A serine on one of the target's helices marks this site, with a strip of largely nonpolar side chains beside it and charged residues around the rim. The target was an anti-sigma factor antagonist from Amycolatopsis, and the binder a 65-residue miniprotein that met it with two helices and a loop. All structures and effects described here were computed from models of the interface, not measured.

Target sequence: MSQPPGSLKLETTWPQDGLAVVVVGGDLDMLTAPRLRGVLDELLARSPKAIVVDLTSVEFLGSAGLAALMRAHEQAGDVRLRIVAPAREVHRAFTVTGLDEVLALYPTREAALTAV

Starting binder: PSIVERIIRLARRARRRLRRAARSPAERREYVADLVDLAEALFAEFPIDDPELRERLIRELRRVA

Predicted starting complex, target first:
Amino acid sequence: MSQPPGSLKLETTWPQDGLAVVVVGGDLDMLTAPRLRGVLDELLARSPKAIVVDLTSVEFLGSAGLAALMRAHEQAGDVRLRIVAPAREVHRAFTVTGLDEVLALYPTREAALTAV
Amino acid sequence: PSIVERIIRLARRARRRLRRAARSPAERREYVADLVDLAEALFAEFPIDDPELRERLIRELRRVA
């Protein structure tokens, strides 16, 4: 209750038509994940070809963040959802929960972008 | 897929994972706790209006350990 709210930085760019990149920094927890969910919902509503969620600068990825990504995956339809998870701790959050078998993970933004 | 199906799939993956690797009882409990935390976060994203069903799903996941 008395803990300070986590910080989150979100930036969306469109390096190519139909290709959105969301750069995420800081903490993805119960307090901050709703902002990521809102951004992903808005992007999915535009029906892009792909959304790259770049977690390179994420310091903490909790269950609430994982659930927001699962929500986007389930709502993606034909939109390709690609996750950049290069840090060992962040990548491990996916493998521990088994979500690496569901979500498309990439070690770098460049790899996620060229898969398009 | 429904939230029920998601939790069942999570439990099945956990069982396969635990069969593939030796883990101490403490490590198994910690792993299952992380999965329960994920399940509760999924209930926030995919709400259900049946508290008894939620409790049964959590118990099912805990039985993986």
């Amino acid at each position: 209750m008395s803990q300070p709210p986590g910080s989150l930085k979100l930036e969306t760019t469109w390096p190519q038509d139909g290709l959105a990149v969301v750069v995420v920094g800081g903490d993805l927890d119960m307090l901050t994940a709703p902002r990521l969910r809102g951004v992903l919902d808005e992007l999915l509503a535009r029906s892009p070809k792909a959304i790259v969620v770049d977690l390179t600068s994420v310091e903490f990825l909790g269950s609430a963040g994982l659930a927001a990504l699962m929500r986007a995956h389930e709502q993606a339809g034909d939109v390709r959802l690609r996750i950049v998870a290069p840090a060992r701790e962040v990548h491990r959050a996916f493998t521990v929960t088994g979500l690496d078998e569901v979500l498309a993970l990439y070690p770098t933004r460049e790899a996620a972008l060229t898969a398009v | 897929p429904s939230i029920v199906e998601r939790i069942i799939r999570l439990a099945r993956r956990a069982r396969r994972r635990l069969r593939r690797a030796a883990r101490s009882p403490a490590e198994r409990r910690e792993y299952v706790a992380d999965l329960v935390d994920l399940a509760e976060a999924l209930f926030a994203e995919f709400p259900i209006d049946d508290p008894e069903l939620r409790e049964r799903l959590i118990r099912e996941l805990r039985r993986v350990a």

## Step 1: Position 31

Engineered into the starting design, the Tyr31 to Glu mutation in helix 2 preserved predicted binding. Glutamate still packed on target Val96 but lacked tyrosine's hydrogen bond to its backbone. Binder Arg17 and Asp34 gained contacts with Val96, perhaps compensating, while binder Leu38 lost its backbone hydrogen bond to target Ser63. The mutation was not kept.

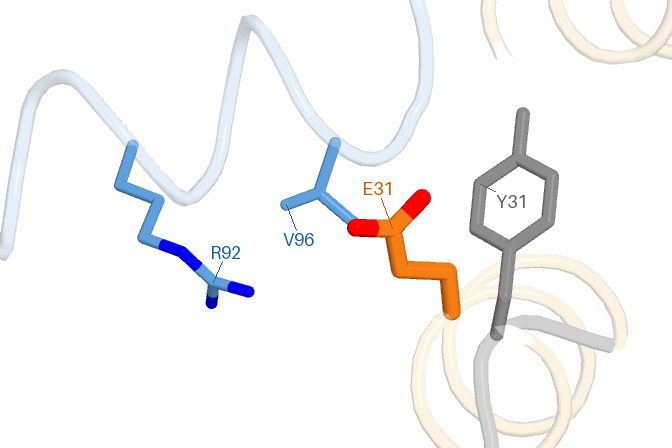
Tyr31 to Glu beside Arg92 and Val96, with the old side chain gray, the new one orange and target residues blue. In every panel, a dashed line is a polar contact in that particular model; the text counts only contacts that most of the models share.

## Step 2: Positions 37 and 38

The predicted affinity conferred by Asp37 to Glu and Leu38 to Gly, both in helix 2, trailed the starting design's by far. No reliable pose emerged. Asp37 had only grazed target Ser63, whereas Leu38 had packed on Ser63 and Thr97. Glycine removes that packing and destabilizes helices, making it the likelier cause.

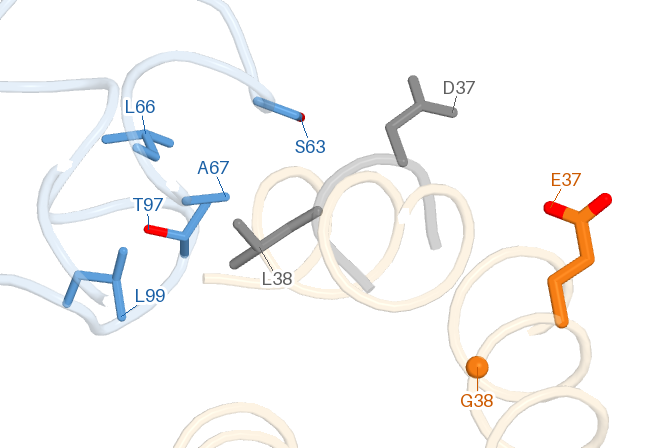
Asp37 to Glu and Leu38 to Gly, overlaid on the earlier pose near target Ser63, Leu66 and Thr97.

## Step 3: Positions 17 and 38

The variant with Arg17 to Lys in helix 1 and Leu38 to Ala came out far behind in predicted affinity. The model could not place it with confidence. Arg17 had packed on target Val96 and hydrogen-bonded to the Thr95 backbone. Lysine keeps the charge without the branched hydrogen-bonding head, and alanine lacks leucine's reach, so either could have mattered.

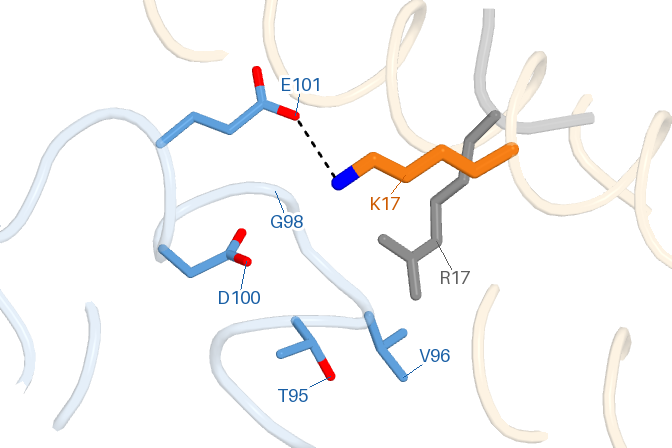
Arg17 to Lys near target Thr95, Val96 and Glu101.

## Step 4: Positions 6 and 37

Together, Arg6 to Lys in helix 1 and Asp37 to Leu loosened predicted binding. Lysine retained the packing and salt bridge with target Glu74, and leucine, like aspartate, only brushed Ser63. Binder Tyr31 lost its hydrogen bond, but Ile3, Leu10 and Ala14 gained packing, leaving no clear explanation.

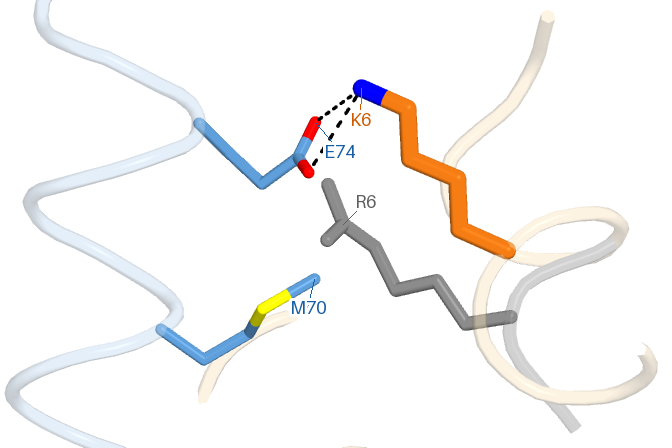
Arg6 to Lys beside target Met70 and Glu74.

## Step 5: Positions 21 and 40

The modelled affinity conferred by Ala21 to Thr in helix 1 and Glu40 to Asp in helix 2 fell below the starting design's. Neither position held a steady target contact before or after, and binder Arg6 even gained packing on target Met70. Both replacements suit helices less well, a possible indirect cost.

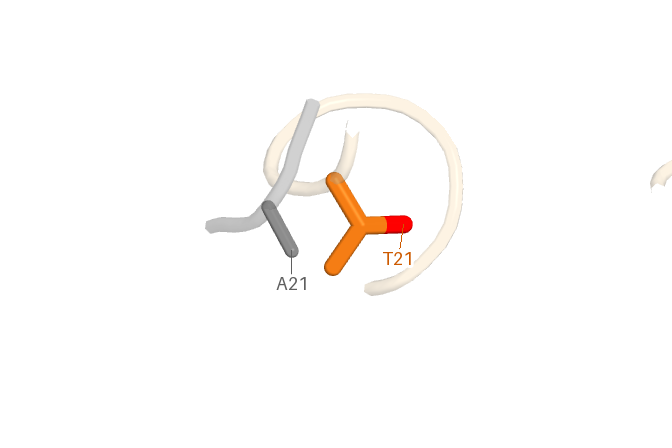
Ala21 to Thr, with no target residue close enough to draw.

## Step 6: Position 13

The Arg13 to Ala variant, altered in helix 1, came out behind in computed affinity. Arginine had lain against target Glu101 and formed a salt bridge with it. Alanine, short and uncharged, scarcely reached it, suggesting that the charge pair was useful.

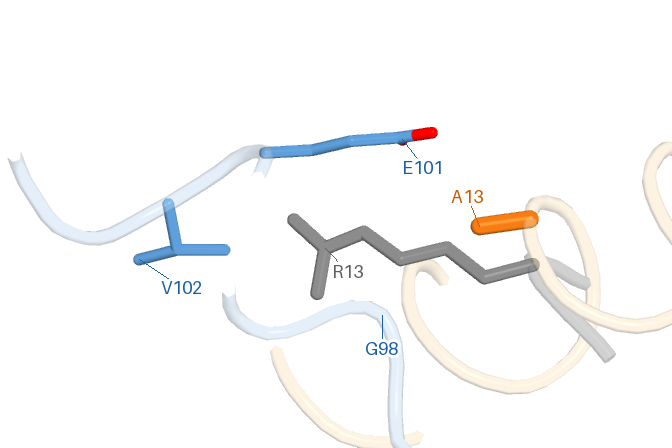
Arg13 to Ala near target Gly98, Glu101 and Val102.

## Step 7: Position 11

Introduced into helix 1, Ala11 to Met tightened predicted binding. Neither residue touched the target steadily, so the effect was probably indirect, perhaps through the seating of the helices. Binder Ile3 gained packing on target Glu74, and Phe46 on Met70, while Arg6 lost its packing on Glu74 and Tyr31 its bond to the Val96 backbone. This became the best design so far.

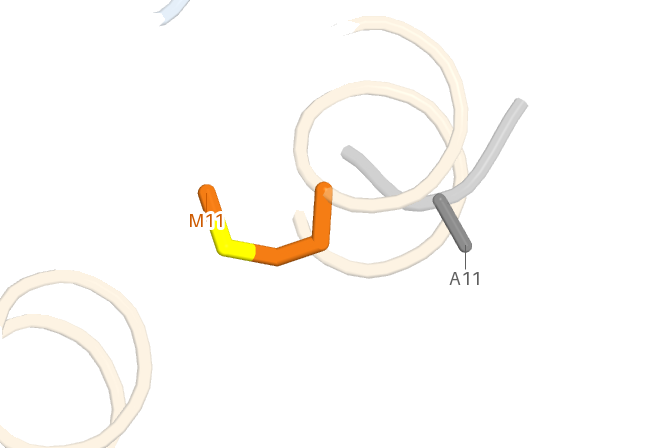
Ala11 to Met, with no target residue within drawing range.

## Step 8: Position 49

The predicted affinity conferred by Asp49 to Gly roughly equalled that of the best design so far. This loop position made no lasting target contact with either residue, and loops often accommodate glycine. Asp49 stayed.

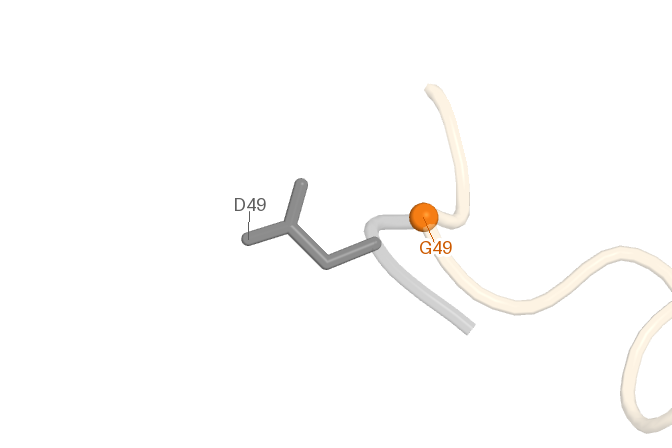
Asp49 to Gly, with no target residue near enough to show.

## Step 9: Positions 3 and 17

The variant carrying Ile3 to His and Arg17 to Leu, both in helix 1, came out far behind in predicted affinity. Histidine packed on target Glu74 as isoleucine had. Arg17, however, had by now been forming salt bridges with target Asp100 and Glu101 as well as its bond to Thr95, and leucine held no steady contact. That was the likelier source of the loss.

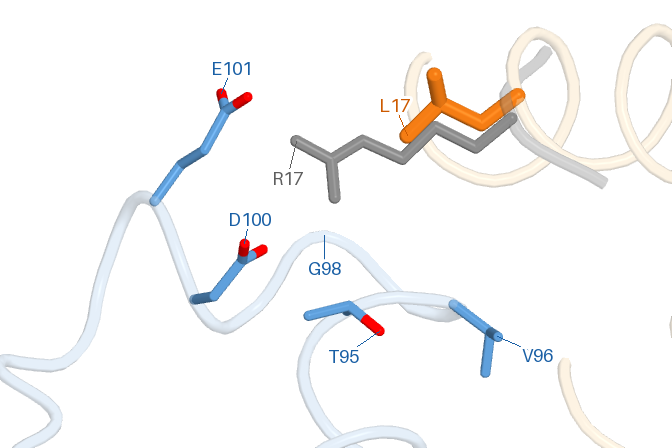
Arg17 to Leu near target Thr95, Asp100 and Glu101.

## Step 10: Position 37

Engineered into the best design so far, Asp37 to Ser left predicted binding about the same. Both side chains merely skimmed target Ser63, so the charge here seemed dispensable. The mutation was not carried forward.

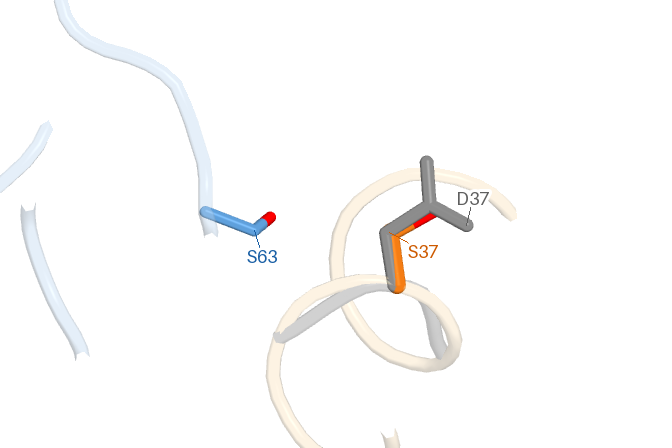
Asp37 to Ser beside target Ser63.

## Step 11: Position 17

The expected affinity conferred by Arg17 to Gln trailed that of the best design so far. Shorter and neutral, glutamine only grazed target Thr95, Val96 and Glu101, giving up the hydrogen bond and salt bridges. Binder Leu38 also lost its backbone bond to Ser63. Polarity alone apparently could not replace arginine.

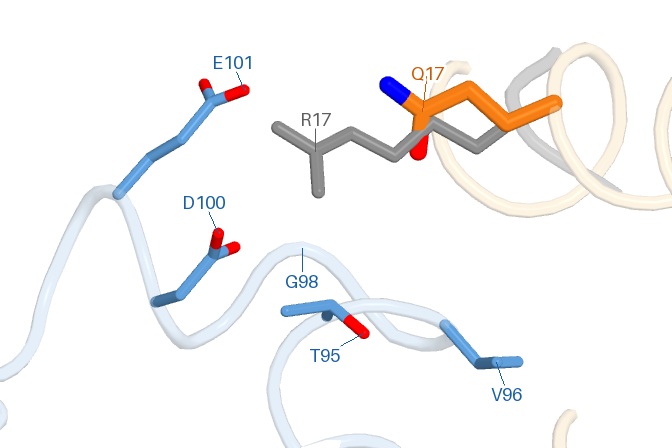
Arg17 to Gln near target Thr95, Val96 and Glu101.

## Step 12: Position 38

The Leu38 to Tyr variant came out far behind in modelled affinity. Tyrosine kept leucine's packing on target Ser63, Leu66 and Thr97 and reached Ala93, while binder Met11 gained contact with Thr97. Yet the backbone hydrogen bond to Ser63 disappeared. The large, polar-tipped ring probably fitted this hollow poorly.

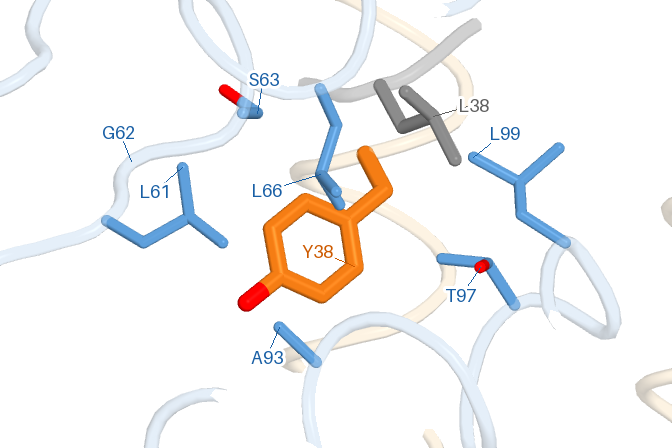
Leu38 to Tyr among target Ser63, Leu66, Ala93 and Thr97.

## Step 13: Position 17

Placed in the best design so far, Arg17 to Phe greatly loosened predicted binding. The ring packed on target Thr95 and Val96, and binder Arg13 gained packing on Glu101. Evidently this could not replace arginine's hydrogen bond and salt bridges at an acidic patch.

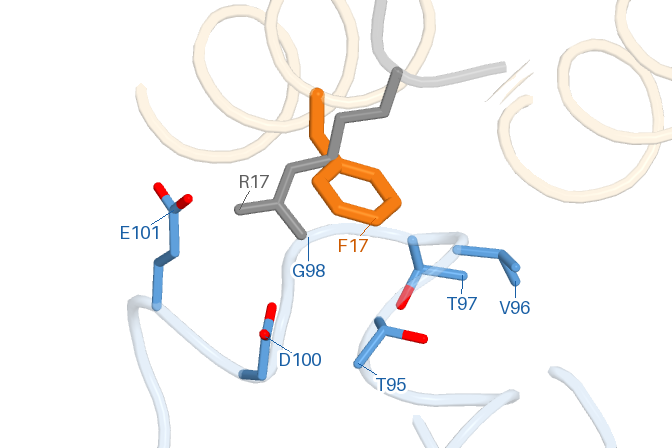
Arg17 to Phe near target Thr95, Val96, Asp100 and Glu101.

## Step 14: Positions 18 and 31

The predicted affinity conferred by Leu18 to Val in helix 1 with Tyr31 to Glu exceeded that of the best design so far. Valine brushed target Val96, where leucine had made no steady contact. Glutamate turned tyrosine's hydrogen bond with target Arg92 into a salt bridge and packed on Val96. Binder Leu35 and Leu38 gained packing on Thr97 and Leu99, respectively. Glu31 alone had been neutral in the starting design, so the credit could not be divided. Both mutations were kept.

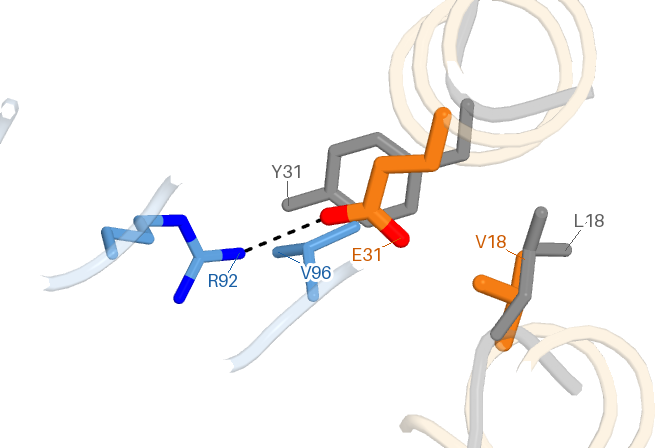
Tyr31 to Glu and Leu18 to Val near target Arg92 and Val96.

## Step 15: Position 42

The Leu42 to Val variant, altered in helix 2, came out far behind in predicted affinity. Leucine had packed on target Ala67 and Met70, whereas the variant found no dependable pose. Valine, shorter and less suited to helices, may have failed to cover that surface.

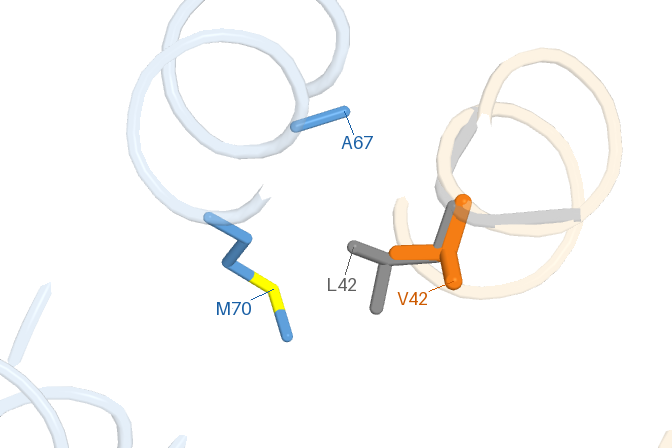
Leu42 to Val beside target Ala67 and Met70.

## Step 16: Position 34

Engineered into helix 2, Asp34 to Ile tightened predicted binding. Aspartate had held no steady contact, whereas isoleucine packed on target Val96, as binder Leu35 now also did. Exchanging a charge for hydrocarbon plausibly suited this nonpolar spot, and the mutation was kept.

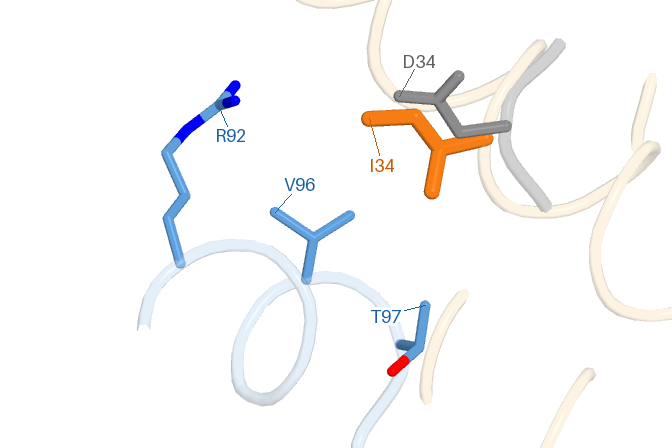
Asp34 to Ile near target Arg92, Val96 and Thr97.

## What the target wants

The best design overall combined Ala11 to Met, Leu18 to Val, Tyr31 to Glu and Asp34 to Ile. Its interface was modelled with confidence, and its predicted binding far surpassed the starting design's.

Final binder: PSIVERIIRLMRRARRRVRRAARSPAERREEVAILVDLAEALFAEFPIDDPELRERLIRELRRVA

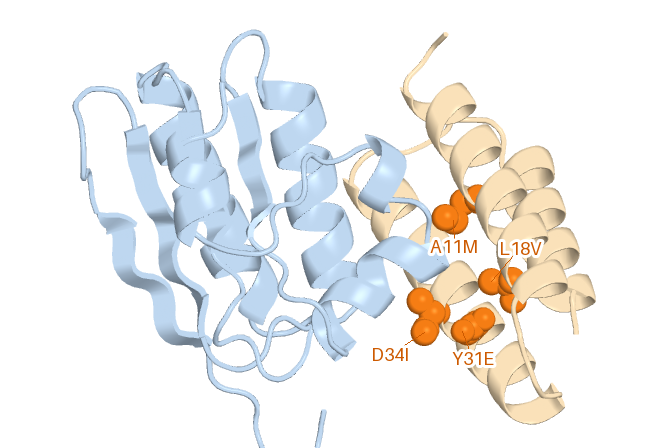
The final complex, with the target pale blue, the binder pale orange and the mutated side chains as orange spheres.

The predictions favored an aliphatic center on binder helix 2: Leu38 against target Ser63, Leu66, Thr97 and Leu99, Leu42 against Ala67 and Met70, and Ile34 and Leu35 against Val96. Around it they favored complementary charges, above all binder Arg17 reaching target Glu101 and the Thr95 backbone, supported by Arg13. Binder Glu31 paired with target Arg92, Arg6 with Glu74, and Glu45 with Arg37 and Arg71, though the individual worth of these pairs was not established. Methionine was preferred to alanine at binder position 11, without steady contact.

The predictions argued against removing the positive charge at binder position 13 or 17, shortening Leu42, or putting tyrosine at 38. Smaller residues at 38 also fared badly, although they were only tried alongside other mutations.